# Designing a minibinder for pyrimidine/purine nucleoside phosphorylase

The target is pyrimidine/purine nucleoside phosphorylase from Cedecea davisae.

Target sequence: MSELFIFEGTHIFFDGKVVLRDFYQKDIKVTMGFMAKGEFKWLAEKTERFFILSGRADFIVGSDVISAYPQSEIIIPEGSVFSVQVSEPLDYRCFYG

Starting binder sequence: EIKPEEIITPNGILLLVANREEAEEVIRRVLDGSLPEYSRKFRYEKVEYDEETGEAYIYLRRR

Backbone model:
């Protein structure tokens, strides 16, 4: 028996450049995500909290630029459209709500 | 050729195009299967228009 994470699915965008692996832990969604080098636009339908495991990127939220690097944390408010400009392939965890 | 801006959402993808004419064409192609990279993975859900800019936001939901 394992109740720590219940796998929900894998979602692949842009020919493998963005890969999301979604899990649930006690009804809390967690995404283990990967973004290759490139630029990707996102919509945060709920507040998103990114924990960066490896890589480098800039998160662009309106006029704000937030640097992402290993062990950094980025919080994106609900309703935000934001861009992620990845300079080194980015591995991260994302929590919602 | 119409090249939508692609925006990832938690439940799918959002396609941003310049105007209603482009949106109607993209939606038609998603629905008739002539854009298989979208049609196979997503279902058309709705479109919203920005009245100030005329831009269209096409919501596609993951299958």

Every structure here, and every gain, loss or tie in binding, is a computed estimate rather than a measurement.

## The binder's strands

The first parent, the starting design, cannot be placed reliably on the target, so its contacts are unknown. Would R62T, in binder strand 4, strengthen its grip?

Prediction: No, binding stays roughly where it was. Trading long, charged arginine for small, polar threonine leaves the placement uncertain, and the parent is kept.

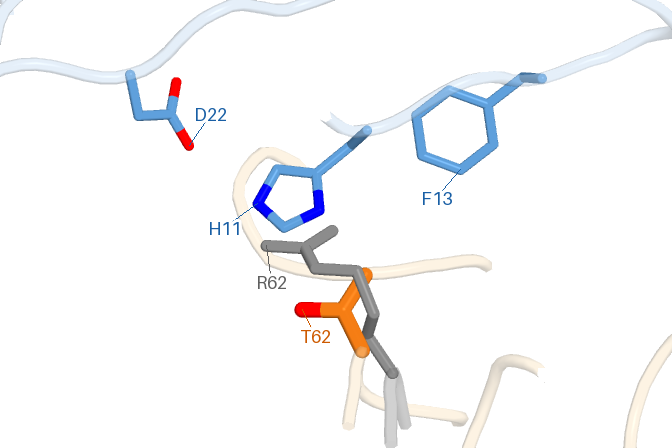
R62T near the target's His11, Phe13 and Asp22, with the old side chain in gray, the new one in orange and target residues in blue. Only one of the repeated predictions is pictured each time, with dashes for its possible hydrogen bonds; some don't hold up in repeat predictions, and the text doesn't count them.

Binder Ile8 lies in strand 1, with no known partner. Does I8V reduce binding to the target?

Prediction: No, binding holds. Valine keeps the branched shape with one carbon fewer, and the variant still finds no definite position.

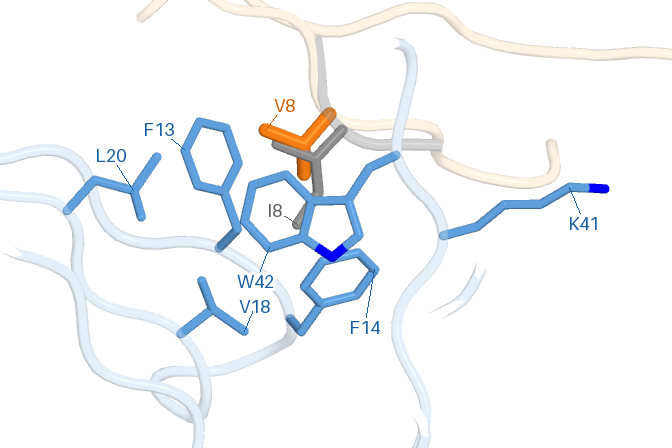
I8V with the target's Phe13, Phe14, Val18 and Trp42.

Next door is binder Ile7, whose contacts are also unknown. Does binding get worse or better with I7A?

Prediction: Worse, most likely. Alanine offers less hydrophobic surface and suits a strand less well. Either could matter, but there is no dependable complex to show which.

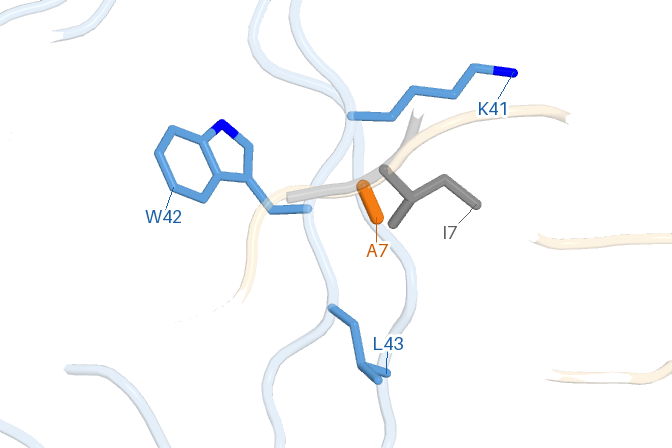
I7A with the target's Lys41, Trp42 and Leu43.

Back at the binder's unplaced Arg62, does R62P loosen the hold on the target?

Prediction: No, the hold is about the same. Pro62 does rest against the target's His11, but that contact alone seems to be worth little, and the parent stays.

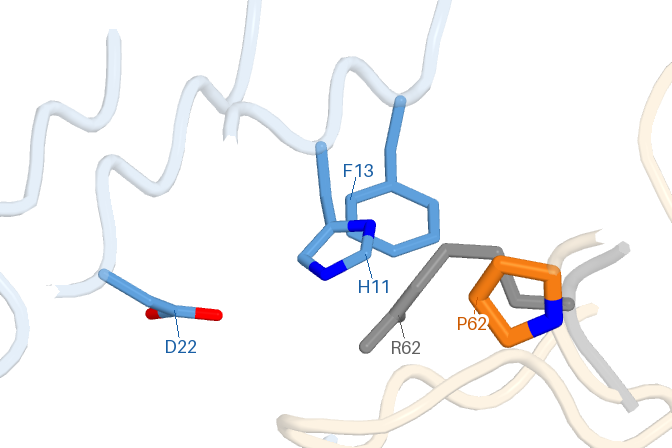
R62P with the target's His11, Phe13 and Asp22.

Neither binder Ile8 nor Gly12, in the loop that follows, has an established contact. Would I8L together with G12S strengthen the grip?

Prediction: No, the pair weakens it, and the placement remains unresolved. Glycine can adopt turn conformations that serine finds costly, so the loop may be strained, but this variant cannot separate the two mutations.

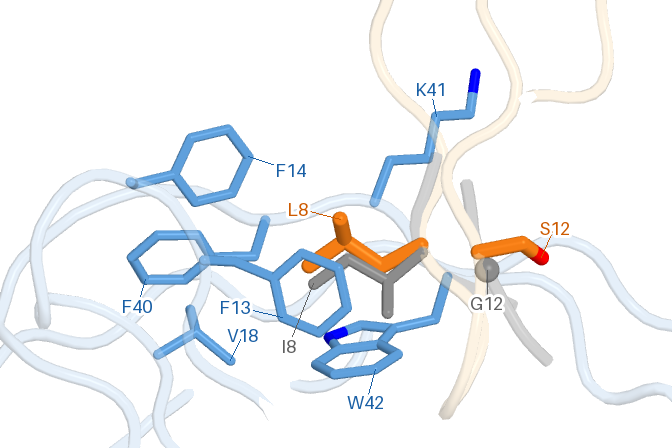
I8L and G12S with the target's Phe13, Phe14, Val18 and Trp42.

Binder Leu14, in strand 2, has no identifiable partner. Does L14I reduce binding?

Prediction: No, binding holds. Isoleucine matches leucine in size and greasiness, and moving the branch point does not settle the binder onto the target.

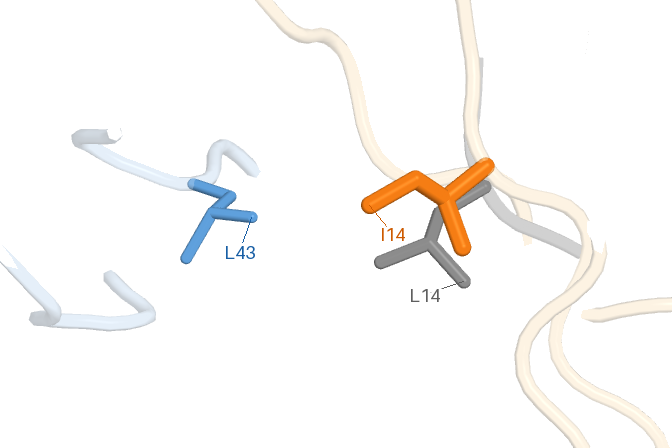
L14I beside the target's Leu43.

What binder Phe42 touches from strand 3 is likewise unknown. Is binding worse or better with F42I?

Prediction: Worse, most likely. The flat ring may provide packing, within the binder or against the target, that isoleucine cannot. With the complex still uncertain, this is only a guess.

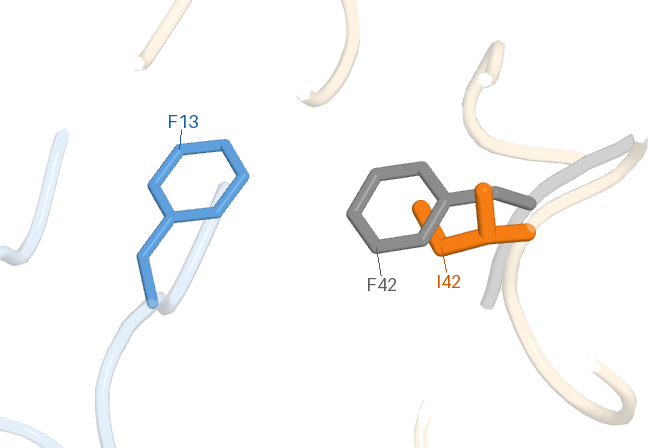
F42I beside the target's Phe13.

Returning to binder Leu14, still without known contacts, does the polar mutation L14Q weaken the hold?

Prediction: No, the hold is essentially unaffected, and no clear arrangement emerges. Both isoleucine and glutamine are tolerated, although a parent this poorly placed may hide real preferences.

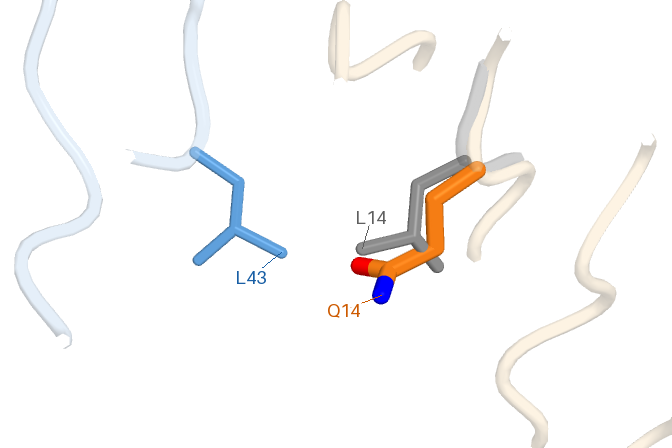
L14Q beside the target's Leu43.

The parent still carries Arg62, with no defined partner. Would R62F strengthen its grip?

Prediction: Yes, it strengthens binding greatly. The binder now takes up a definite position, with Phe62 lying against the target's His11 and Phe13. Threonine and proline gave no gain, so removing arginine is not enough. A large, flat ring probably suits these two aromatic neighbours. This variant becomes the parent.

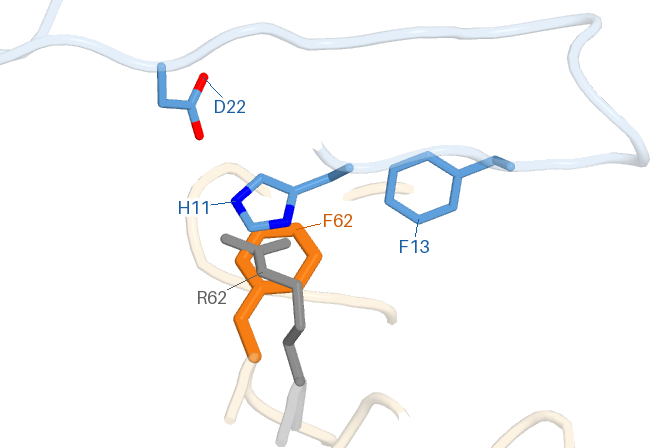
R62F with the target's His11, Phe13 and Asp22.

## Helix 2, the strand 1 edge and the flanking charges

Binder Lys41, in helix 2, hydrogen-bonds to the backbone of the target's Ile12. Does K41G reduce binding?

Prediction: Yes, it reduces it. Gly41 makes no lasting contact. Elsewhere, binder Asn11 loses its hydrogen bond to the target's Glu45, while binder Ile13 comes against the target's Phe14. Glycine tends to destabilize helices, so the cost may come from a looser helix rather than from the missing lysine bond itself.

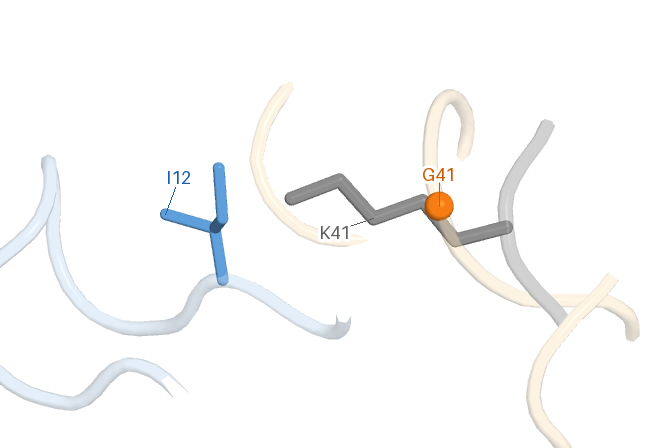
K41G beside the target's Ile12.

In binder strand 1, Glu6 leans on the target's Phe14. Binder Ile8 nestles among the target's Phe13, Phe14, Val18 and Trp42, and forms backbone-to-backbone hydrogen bonds with the target's Lys41 and Leu43. Does binding get worse or better with E6D plus I8L?

Prediction: Better, most likely. Asp6 and Leu8 keep the same partners, and the changes appear nearby. Binder Thr9 now touches the target's Glu45, binder Asn11 hydrogen-bonds to the target's Lys29, and binder Leu14 meets the target's Leu43. Binder Pro10 loses its backbone bond to Lys29 and its contact with Glu45.

The strand may seat a little differently, though neither mutation can claim the credit alone. I8L also appeared in the weaker variant with G12S, so its effect may depend on context. Both mutations pass into the new parent.

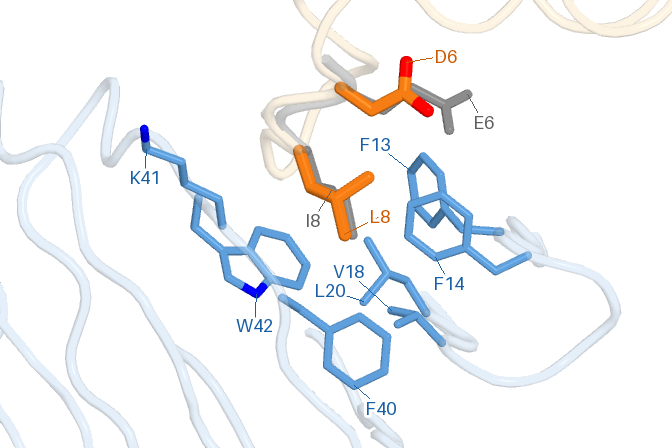
E6D and I8L with the target's Phe13, Phe14, Val18 and Trp42.

Binder Asp6 touches the target's Phe14, and binder Arg61, in strand 4, forms a salt bridge with the target's Glu45. Does D6E combined with R61K loosen the hold?

Prediction: Yes, the hold is reduced. Glu6 still reaches Phe14, but Lys61 finds no stable partner despite keeping the positive charge. Arginine's longer reach and forked tip may be needed for the bridge. However, the variant also undoes E6D, so the cause remains ambiguous. The parent is retained.

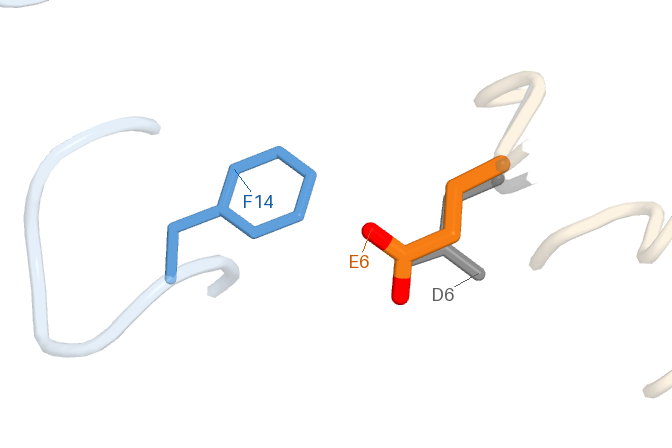
D6E beside the target's Phe14.

The binder has its own Glu45, in strand 3, which makes no persistent contact with the target. Would E45D strengthen the grip?

Prediction: No, binding stays roughly where it was. Asp45 keeps the charge and also stays clear of the target. Binder Thr9 gains a hydrogen bond to the target's Glu45, and binder Pro10 a backbone bond to the target's Lys29, apparently to little effect. The mutation is not carried forward.

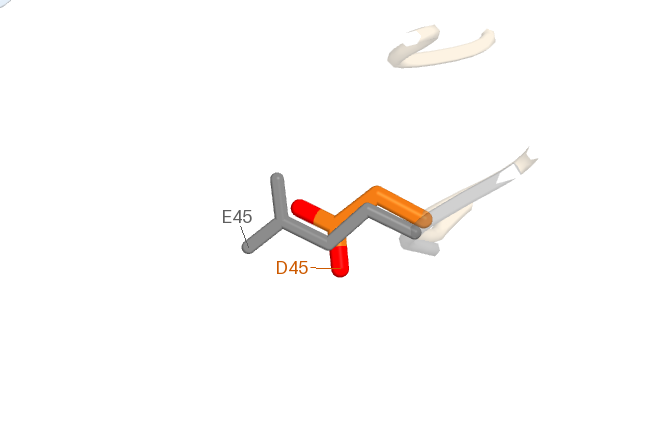
E45D, with no target residue near enough to be drawn.

Binder Glu5, in strand 1, lies along the target's Lys41 and forms a salt bridge with it. Does E5Y reduce binding?

Prediction: Yes, sharply. Tyr5 has no lasting contact, and binder Asp6 comes away from the target's Phe14. Binder Pro10 regains its backbone bond to the target's Lys29, which does not compensate. Neutral tyrosine cannot replace the charge pair, which probably pins down this end of the strand.

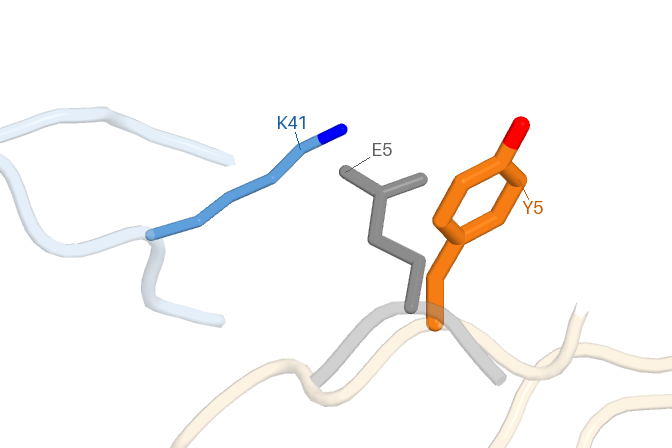
E5Y beside the target's Lys41.

Binder Leu8 sits among the target's Phe13, Phe14, Val18 and Trp42, with its backbone bonded to the target's Lys41 and Leu43. Binder Phe62 covers the target's His11 and Phe13. Is binding worse or better with L8E and F62M together?

Prediction: Much worse, most likely, and the binder can no longer be placed reliably. Glutamate would bring a charge into a greasy patch, while flexible methionine lacks phenylalanine's flat face. Either or both could be responsible.

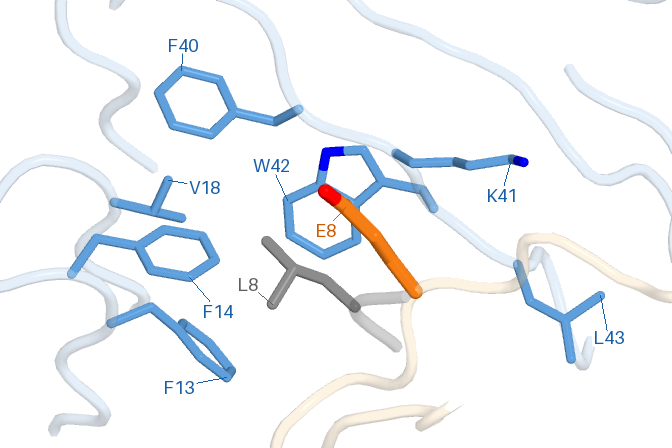
L8E, with the variant overlaid on the earlier design's pose, near the target's Phe13, Phe14, Val18 and Trp42.

## The loop after strand 1, and helix 2 again

Binder Pro10, in the loop after strand 1, rests against the target's Tyr96. Does P10N weaken the hold?

Prediction: No, the hold becomes firmer. Asn10 keeps that contact, hydrogen-bonds to the target's Glu48 and Tyr96, and bonds through its backbone to the target's Lys29. Binder Thr9 gains a hydrogen bond to the target's Glu45, while binder Asn11 loses its bond to Lys29.

The Thr9 bond and the backbone bond also appeared with E45D without benefit. The likelier source of the gain is therefore asparagine's amide, which can engage polar groups as proline's ring cannot. This variant becomes the parent.

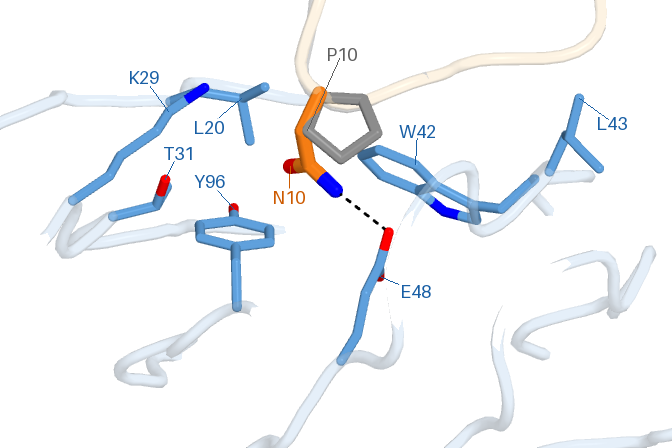
P10N with the target's Lys29, Glu48 and Tyr96.

Binder Asn11 hydrogen-bonds to the target's Glu45, whereas binder Glu21, in helix 1, has no regular contact with the target. Would N11L with E21R strengthen the grip?

Prediction: No, the pair weakens it severely. Leu11 only grazes the target's Lys29 and Glu45, and Arg21 makes no lasting contact. Putting a hydrocarbon beside charged residues, at the cost of a hydrogen bond, is the more obvious suspect. The charge reversal in helix 1 could also affect the binder's fold, so the blame cannot be assigned.

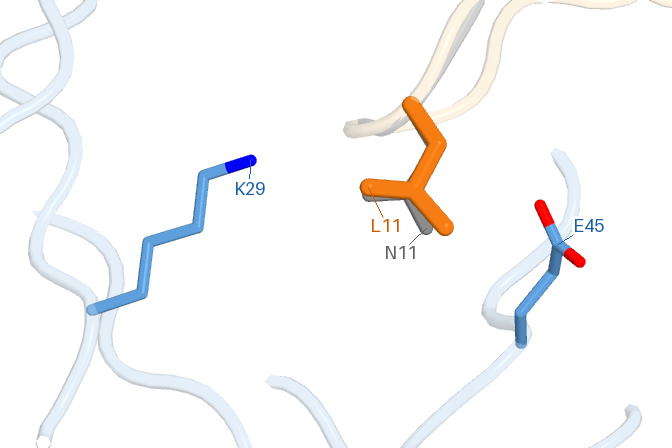
N11L with the target's Lys29 and Glu45.

Binder Lys41 still hydrogen-bonds to the backbone of the target's Ile12. Does K41Q reduce binding?

Prediction: No, binding holds. Gln41 just brushes Ile12, and binder Thr9 loses its hydrogen bond to the target's Glu45, so neither bond looks essential. Glutamine suits a helix much better than glycine does, which could explain why it is tolerated where glycine was not. The parent keeps its lysine.

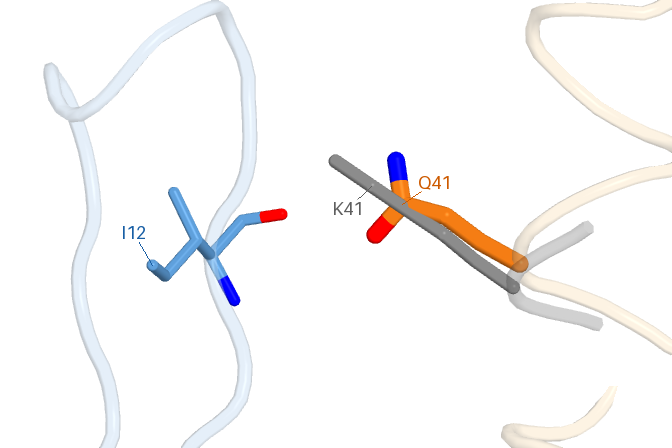
K41Q beside the target's Ile12.

## The whole interface

The best design carries E6D, I8L, P10N and R62F. It is predicted to bind far better than the starting design, and its interface is modelled with confidence.

Final binder sequence: EIKPEDILTNNGILLLVANREEAEEVIRRVLDGSLPEYSRKFRYEKVEYDEETGEAYIYLRFR

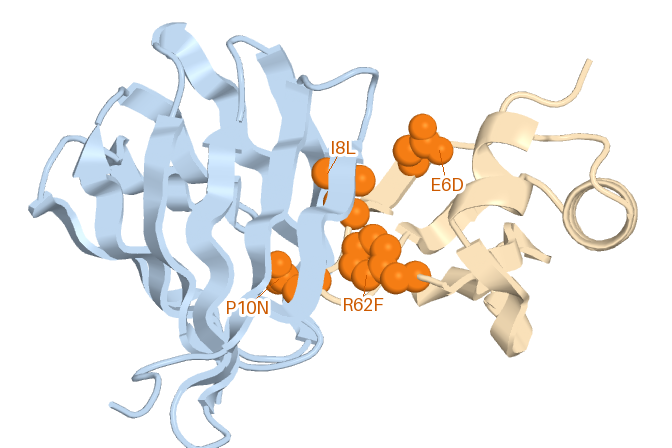
The final complex, with the target in pale blue, the binder in pale orange and the side chains that differ from the start as orange spheres.

The predictions favor a binder strand that pairs its backbone with the target's Lys41 and Leu43 and presents hydrophobic side chains alongside. Binder Leu8 fills the patch formed by the target's Phe13, Phe14, Val18 and Trp42, while binder Ile7 lies over the target's Lys41, Trp42 and Leu43. They also favor an aromatic ring at binder position 62, against the target's His11 and Phe13, which gave the largest single-mutation gain. The binder's Phe42 and Ile13 add further cover for Phe13.

Around this core, the predictions favor matched polar groups. Binder position 5 calls for an acid facing the target's Lys41, and position 10 for an amide reaching the target's Glu48 and Tyr96. The binder's Asn11 and Arg61, which engage the target's Glu45, and its Asp6, against the target's Phe14, seem worth keeping, though each was changed only alongside another mutation.

The computed losses argue against shrinking binder Ile7, swapping binder Phe42 for isoleucine, replacing binder Glu5 with tyrosine, or putting glycine at position 41 in the binder's helix. Less certainly, because they come from paired mutations, they also warn against a charge at binder position 8, a hydrophobic residue at 11, and giving up Gly12 or the ring at 62.